The target is a cupin domain-containing protein, with this sequence: MDISKNGTRPSNPGPDDFFTGTVRIDPLFNNDDPARTSGASVTFEPKARTAWHTHPYGQTLIVTAGSGLVQREGGPIEAINPGDVVWFPPEEKHWHGAGPDTAMTHIAVQEKAEDGPVTWMEKVTDAQYEGRE

The starting design is a minibinder of 87 residues: SNHENSEAAKIFKKFFKAVKKLRKKLKKGKITLAELLKALEKYLKAFEELKEKIANGETPNPHEGYYYWEYQGYAKNVYRRLQKEAQ

The site consists mostly of target loops. One carries P13, P15, D17 and F18, another the acidic pair D32 and D33, and a third runs from K112 to P117. Strand residues such as I25, P27 and N30 complete the surface. The binder meets it mainly with helix 3, helped by helix 1 and loop residues. All structures and binding effects here are computed, not measured, and may be mistaken. Each mutant is built on the best design so far, the incumbent, and compared with it.

## Y74T

Binder Y74, on helix 3, lies against target K112, G116 and P117. What happens when it shrinks to threonine?

Prediction: Predicted affinity rises sharply, and this mutant becomes the incumbent. T74 touches only target G116, but helix 1 engages further: binder F12 meets target D115, while binder F16 and R23 reach target E114, the latter through a salt bridge. Removing the bulky ring may let this target loop settle against the binder, outweighing the bonds lost by binder N77 and R80.

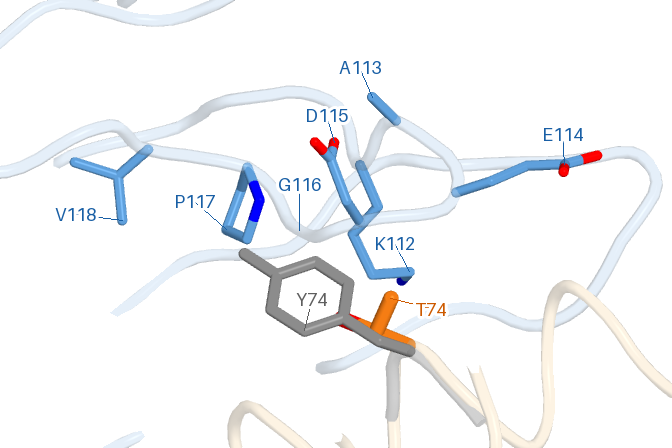
Y74T beside target K112 through V118, with the old side chain gray, the new one orange and target residues blue. Here and below, any dashes link polar atoms that lie close in one sampled model; the discussion ignores those that don't recur across predictions.

## N77H

Binder N77, on helix 3, hydrogen-bonds to the target backbone at N31 and A35 and touches D33 and K112. Can histidine take its place?

Prediction: The mutant underperforms in silico. H77 bonds to the backbone of target D33 instead and adds contact with R36. Binder R81 and K84 both lose their salt bridges to target D33, which may be the real cost.

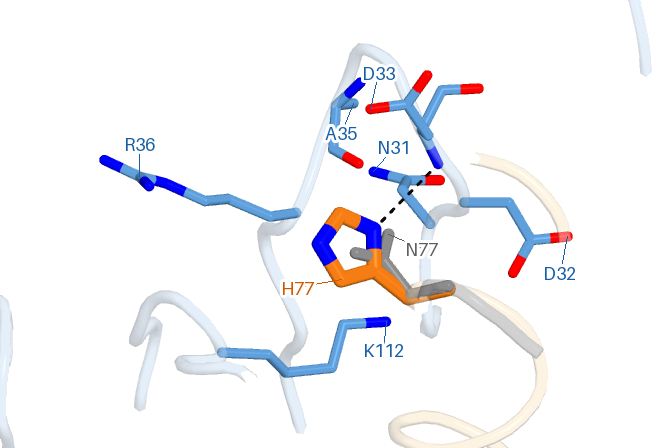
N77H among target N31, D33, A35, R36 and K112.

## K84R

Near the end of helix 3, binder K84 forms a salt bridge with target D33 and a hydrogen bond to its backbone. How does arginine compare?

Prediction: K84R is predicted to strengthen binding and is carried forward. The salt bridge stays, though the backbone bond goes. Arginine's broad charged group may pair better with the carboxylate, but no added contact explains the gain.

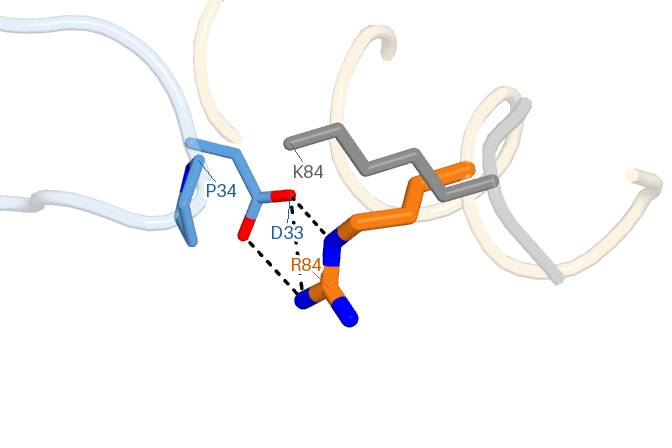
K84R next to target D33 and P34.

## F16K

Binder F16, on helix 1, rests against target E114 and D115. What does a lysine do beside these acids?

Prediction: Predicted affinity holds about steady, and the incumbent stays. K16 only grazes target D115 and forms no salt bridge. Binder R81 loses its bridge to target D33, and binder N77 its bond to target N31, apparently at little net cost.

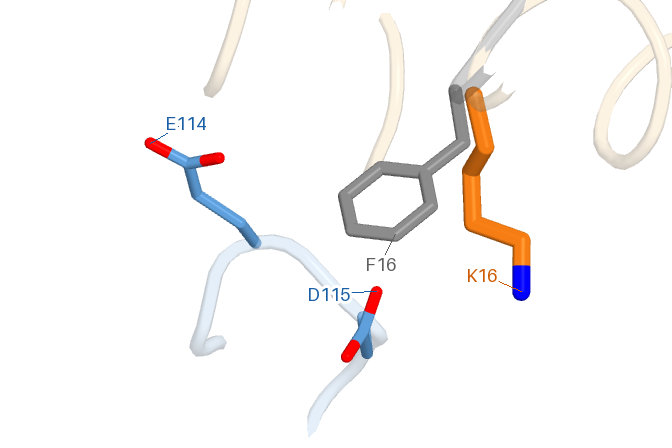
F16K alongside target E114 and D115.

## G73Y

Binder G73, on helix 3, makes only faint contact with target N30 and K112. What if it becomes a tyrosine?

Prediction: The mutation is predicted to destabilize the complex. Y73 contacts target N30 and hydrogen-bonds to K112 and the N31 backbone. However, binder W69 loses its backbone hydrogen bond to target N30 and its contacts with S38 and G39. The new ring probably crowds the tryptophan one helical turn away.

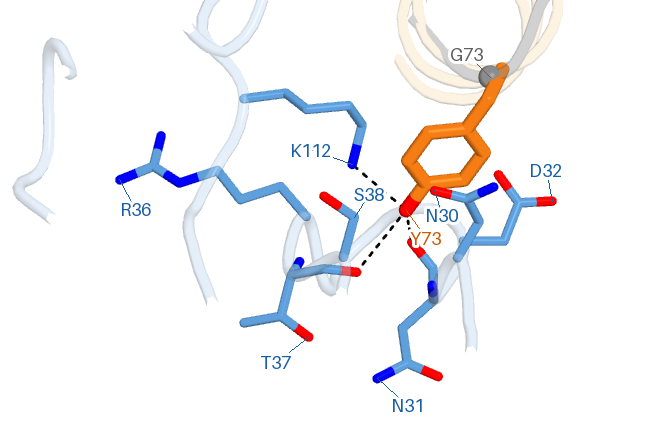
G73Y with target N30, N31, S38 and K112.

## R80G

Binder R80, on helix 3, leans on target D32. Does removing its side chain matter?

Prediction: The mutant performs about as well as the incumbent in silico and is not kept. G80 leaves target D32 and merely brushes D33. The arginine's salt bridge disappears with Y74T, so there may be little left to lose.

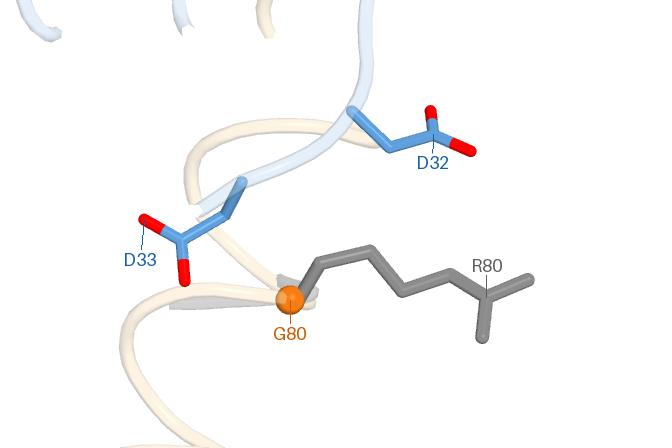
R80G near target D32 and D33.

## H3E

In the binder's N-terminal loop, H3 contacts target D17 and F18, and its backbone hydrogen-bonds to D17. How does glutamate fare?

Prediction: There is little change in predicted affinity, so H3 stays. E3 gives up the packing and puts a negative charge near target D17, but the backbone bond survives and binder N2 adds another. The main chain seems to matter more here than the side chain.

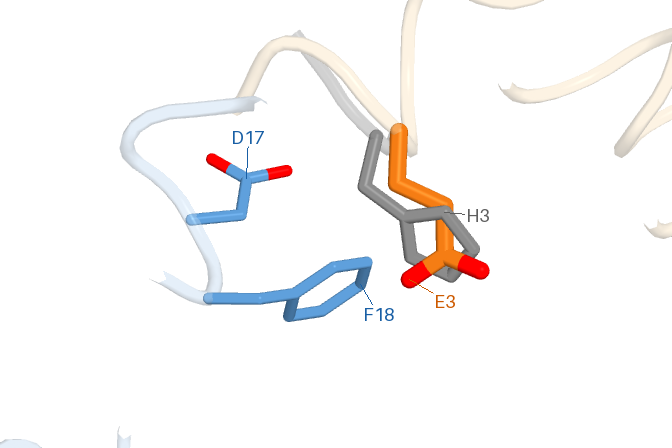
H3E beside target D17 and F18.

## Y66L

Binder Y66, on helix 3, sits against target N12, P15, F18 and I25. What follows from swapping in leucine?

Prediction: Modelled binding is much the same, and the incumbent keeps Y66. L66 loses target F18 but retains the other partners, suggesting that a smaller hydrophobic side chain covers this patch adequately.

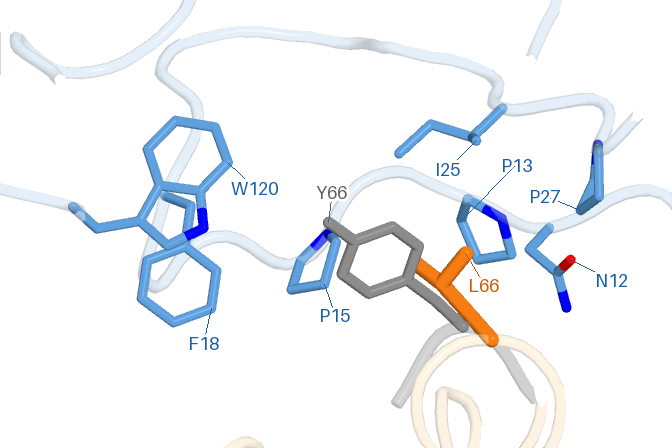
Y66L among target N12, P15, F18 and I25.

## R84A

Binder R84 makes a salt bridge with target D33. What is the effect of trimming it to alanine?

Prediction: Predicted affinity falls. A84 scarcely reaches target D33, and losing the charge pair is the likely cause. Binder N77 also loses contact with that aspartate, and binder H63 its hydrogen bond to target P13.

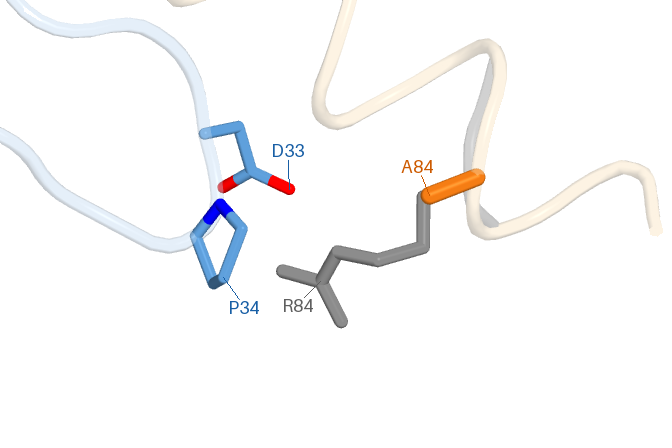
R84A with target D33 and P34.

## E70K

Binder E70, on helix 3, just skims target P117. What does reversing its charge do?

Prediction: E70K is predicted to weaken binding. K70 makes fuller contact with target P117 and binder N2 gains a hydrogen bond, but binder H3, Y66 and W69 lose packing against target D17, F18 and S38, respectively. These scattered losses may outweigh the gains, though the role of the charge itself is unclear.

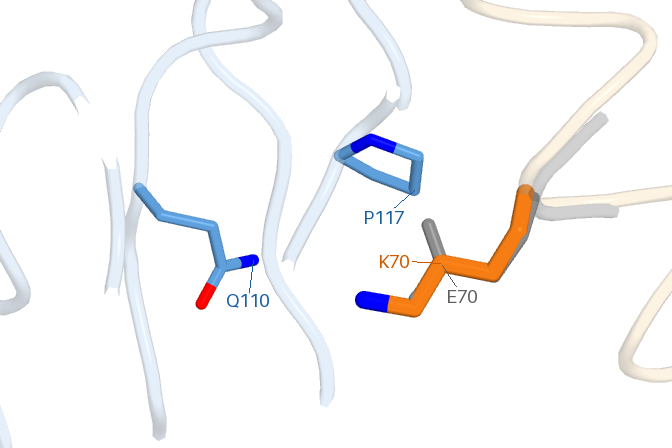
E70K near target Q110 and P117.

## R81K

Binder R81, on helix 3, forms salt bridges with both target D33 and E114. Can lysine do the same job?

Prediction: The two are roughly level in silico, and R81 remains. K81 still touches target D33 but bridges only to E114. Nearby hydrogen bonds rearrange, including a new one from the backbone of binder G73 to target K112, which may compensate.

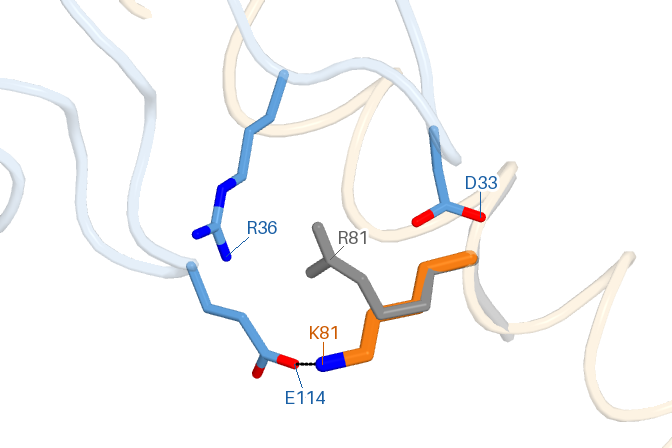
R81K with target D33, R36 and E114.

## N77F

Binder N77 still hydrogen-bonds to the backbone of target N31 and A35. What happens with phenylalanine in this spot?

Prediction: Predicted affinity is essentially unchanged, and the mutation is not adopted. F77 gives up those bonds and lies against target D33, R36 and K112. Unlike histidine, it leaves the binder's salt bridges to target D33 intact, which may explain why the two rings fare differently.

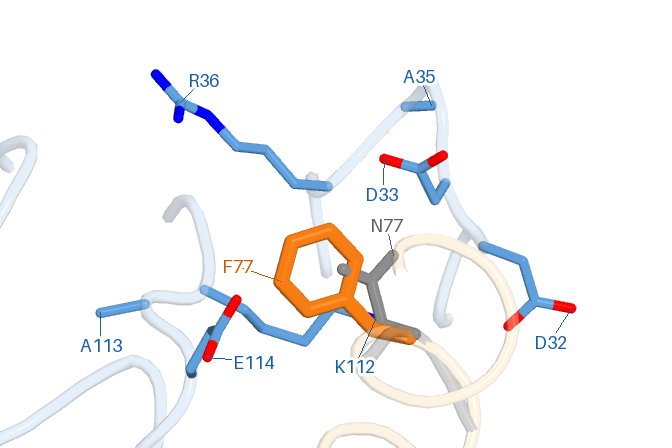
N77F among target D33, A35, R36 and K112.

## H3L

Binder H3 touches target D17 and F18. How does a nonpolar leucine behave here?

Prediction: Computed binding hardly moves, so the incumbent stands. L3 keeps the contact with target F18 and the backbone hydrogen bond to D17. As with glutamate, this suggests that the interaction depends little on the side chain.

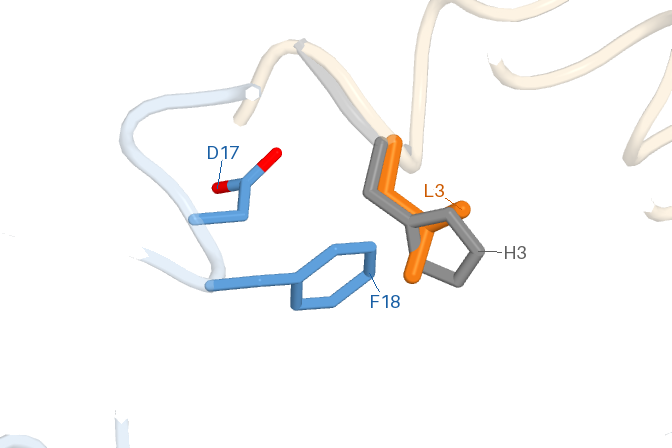
H3L next to target D17 and F18.

## R84M

Binder R84 pairs with target D33. Can methionine, long but uncharged, substitute?

Prediction: Predicted affinity decreases. M84 has no salt bridge and only glancing contact with target D33, although binder R80 now touches that residue. Taken with alanine, this suggests that position 84 needs positive charge and that length alone is insufficient.

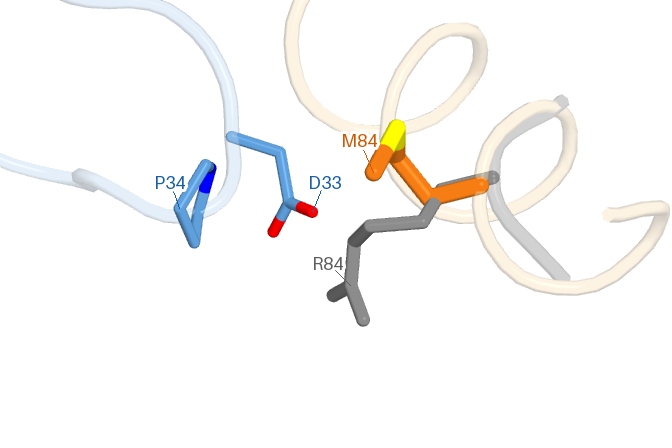
R84M beside target D33 and P34.

## F16Y

The ring of binder F16 contacts target E114 and D115. Does adding a hydroxyl make a difference?

Prediction: The mutant about matches the incumbent in silico, and F16 is retained. Y16 touches the same residues without gaining a hydrogen bond, so the hydroxyl appears to contribute little.

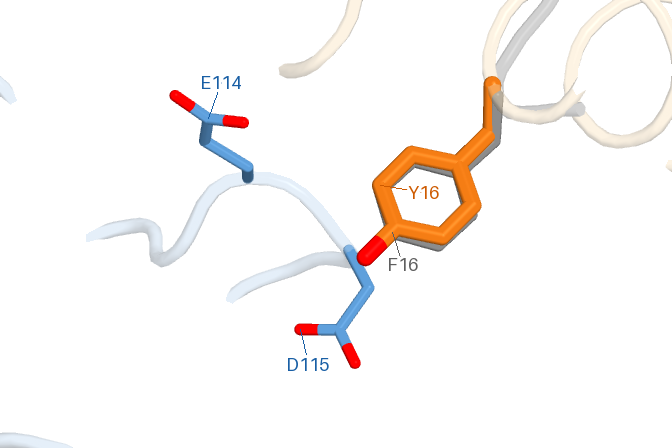
F16Y with target E114 and D115.

## H63Y

Binder H63, in the loop before helix 3, contacts target P13 and P15 and hydrogen-bonds to the P13 backbone. What does tyrosine do here?

Prediction: The mutant outperforms the incumbent in silico and replaces it. Y63 drops the hydrogen bond but extends along target P13, G14, P15 and D16. Aromatic rings often sit well on prolines and the exposed backbone of glycine, so the broader contact probably repays the lost bond.

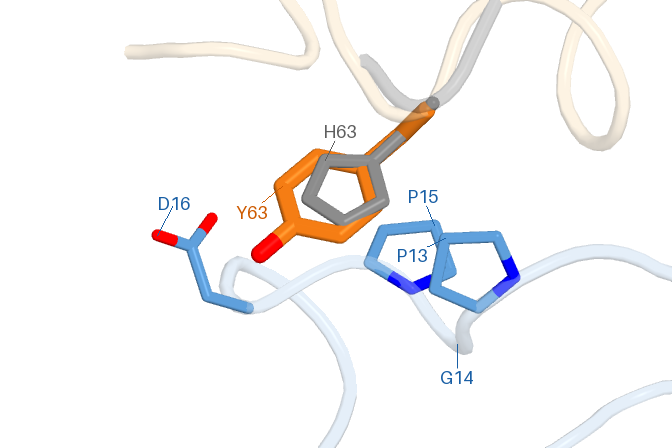
H63Y alongside target P13, G14, P15 and D16.

## What this target wants

The best design of the series is Y74T + K84R + H63Y, with a confidently modelled interface and predicted binding far stronger than that of the start. Its sequence is: SNHENSEAAKIFKKFFKAVKKLRKKLKKGKITLAELLKALEKYLKAFEELKEKIANGETPNPYEGYYYWEYQGTAKNVYRRLQREAQ

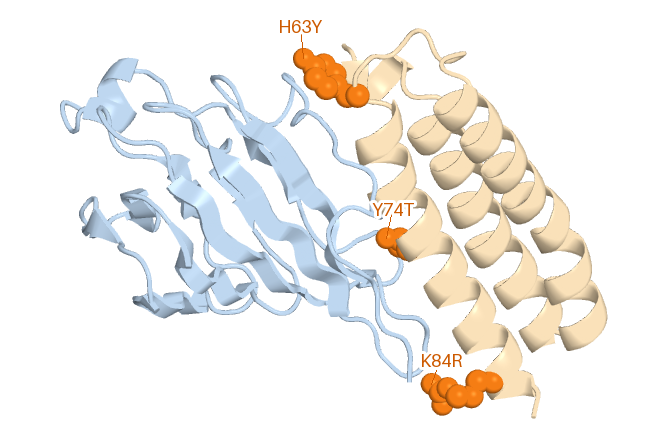
The final complex, with the target pale blue, the binder pale orange and the side chains that differ from the start as orange spheres.

The predictions favor different chemistry for each target loop. Over target P13 to F18, they favor broad packing, supplied by binder Y63, Y66 and Y67. Tyrosine is preferred to histidine at 63, while leucine suffices at 66. Opposite target D33, they favor a positive charge at binder position 84, with arginine ahead of lysine. Beside target K112 to P117, they favor the small threonine over tyrosine at binder position 74, with binder F12, F16, R23 and R81 engaging target E114 and D115. Binder W69 covers the target strands, although no mutant tests it directly.

Binder positions 3, 16 and 80 tolerate the substitutions tried, 81 accepts lysine, and 77 accepts phenylalanine as well as asparagine. The predictions argue against an uncharged residue at 84, histidine at 77, lysine at 70 and a bulky ring in place of G73. The last three each gain contacts locally while costing other binder residues theirs, so a new contact is best judged by its effect on the whole interface.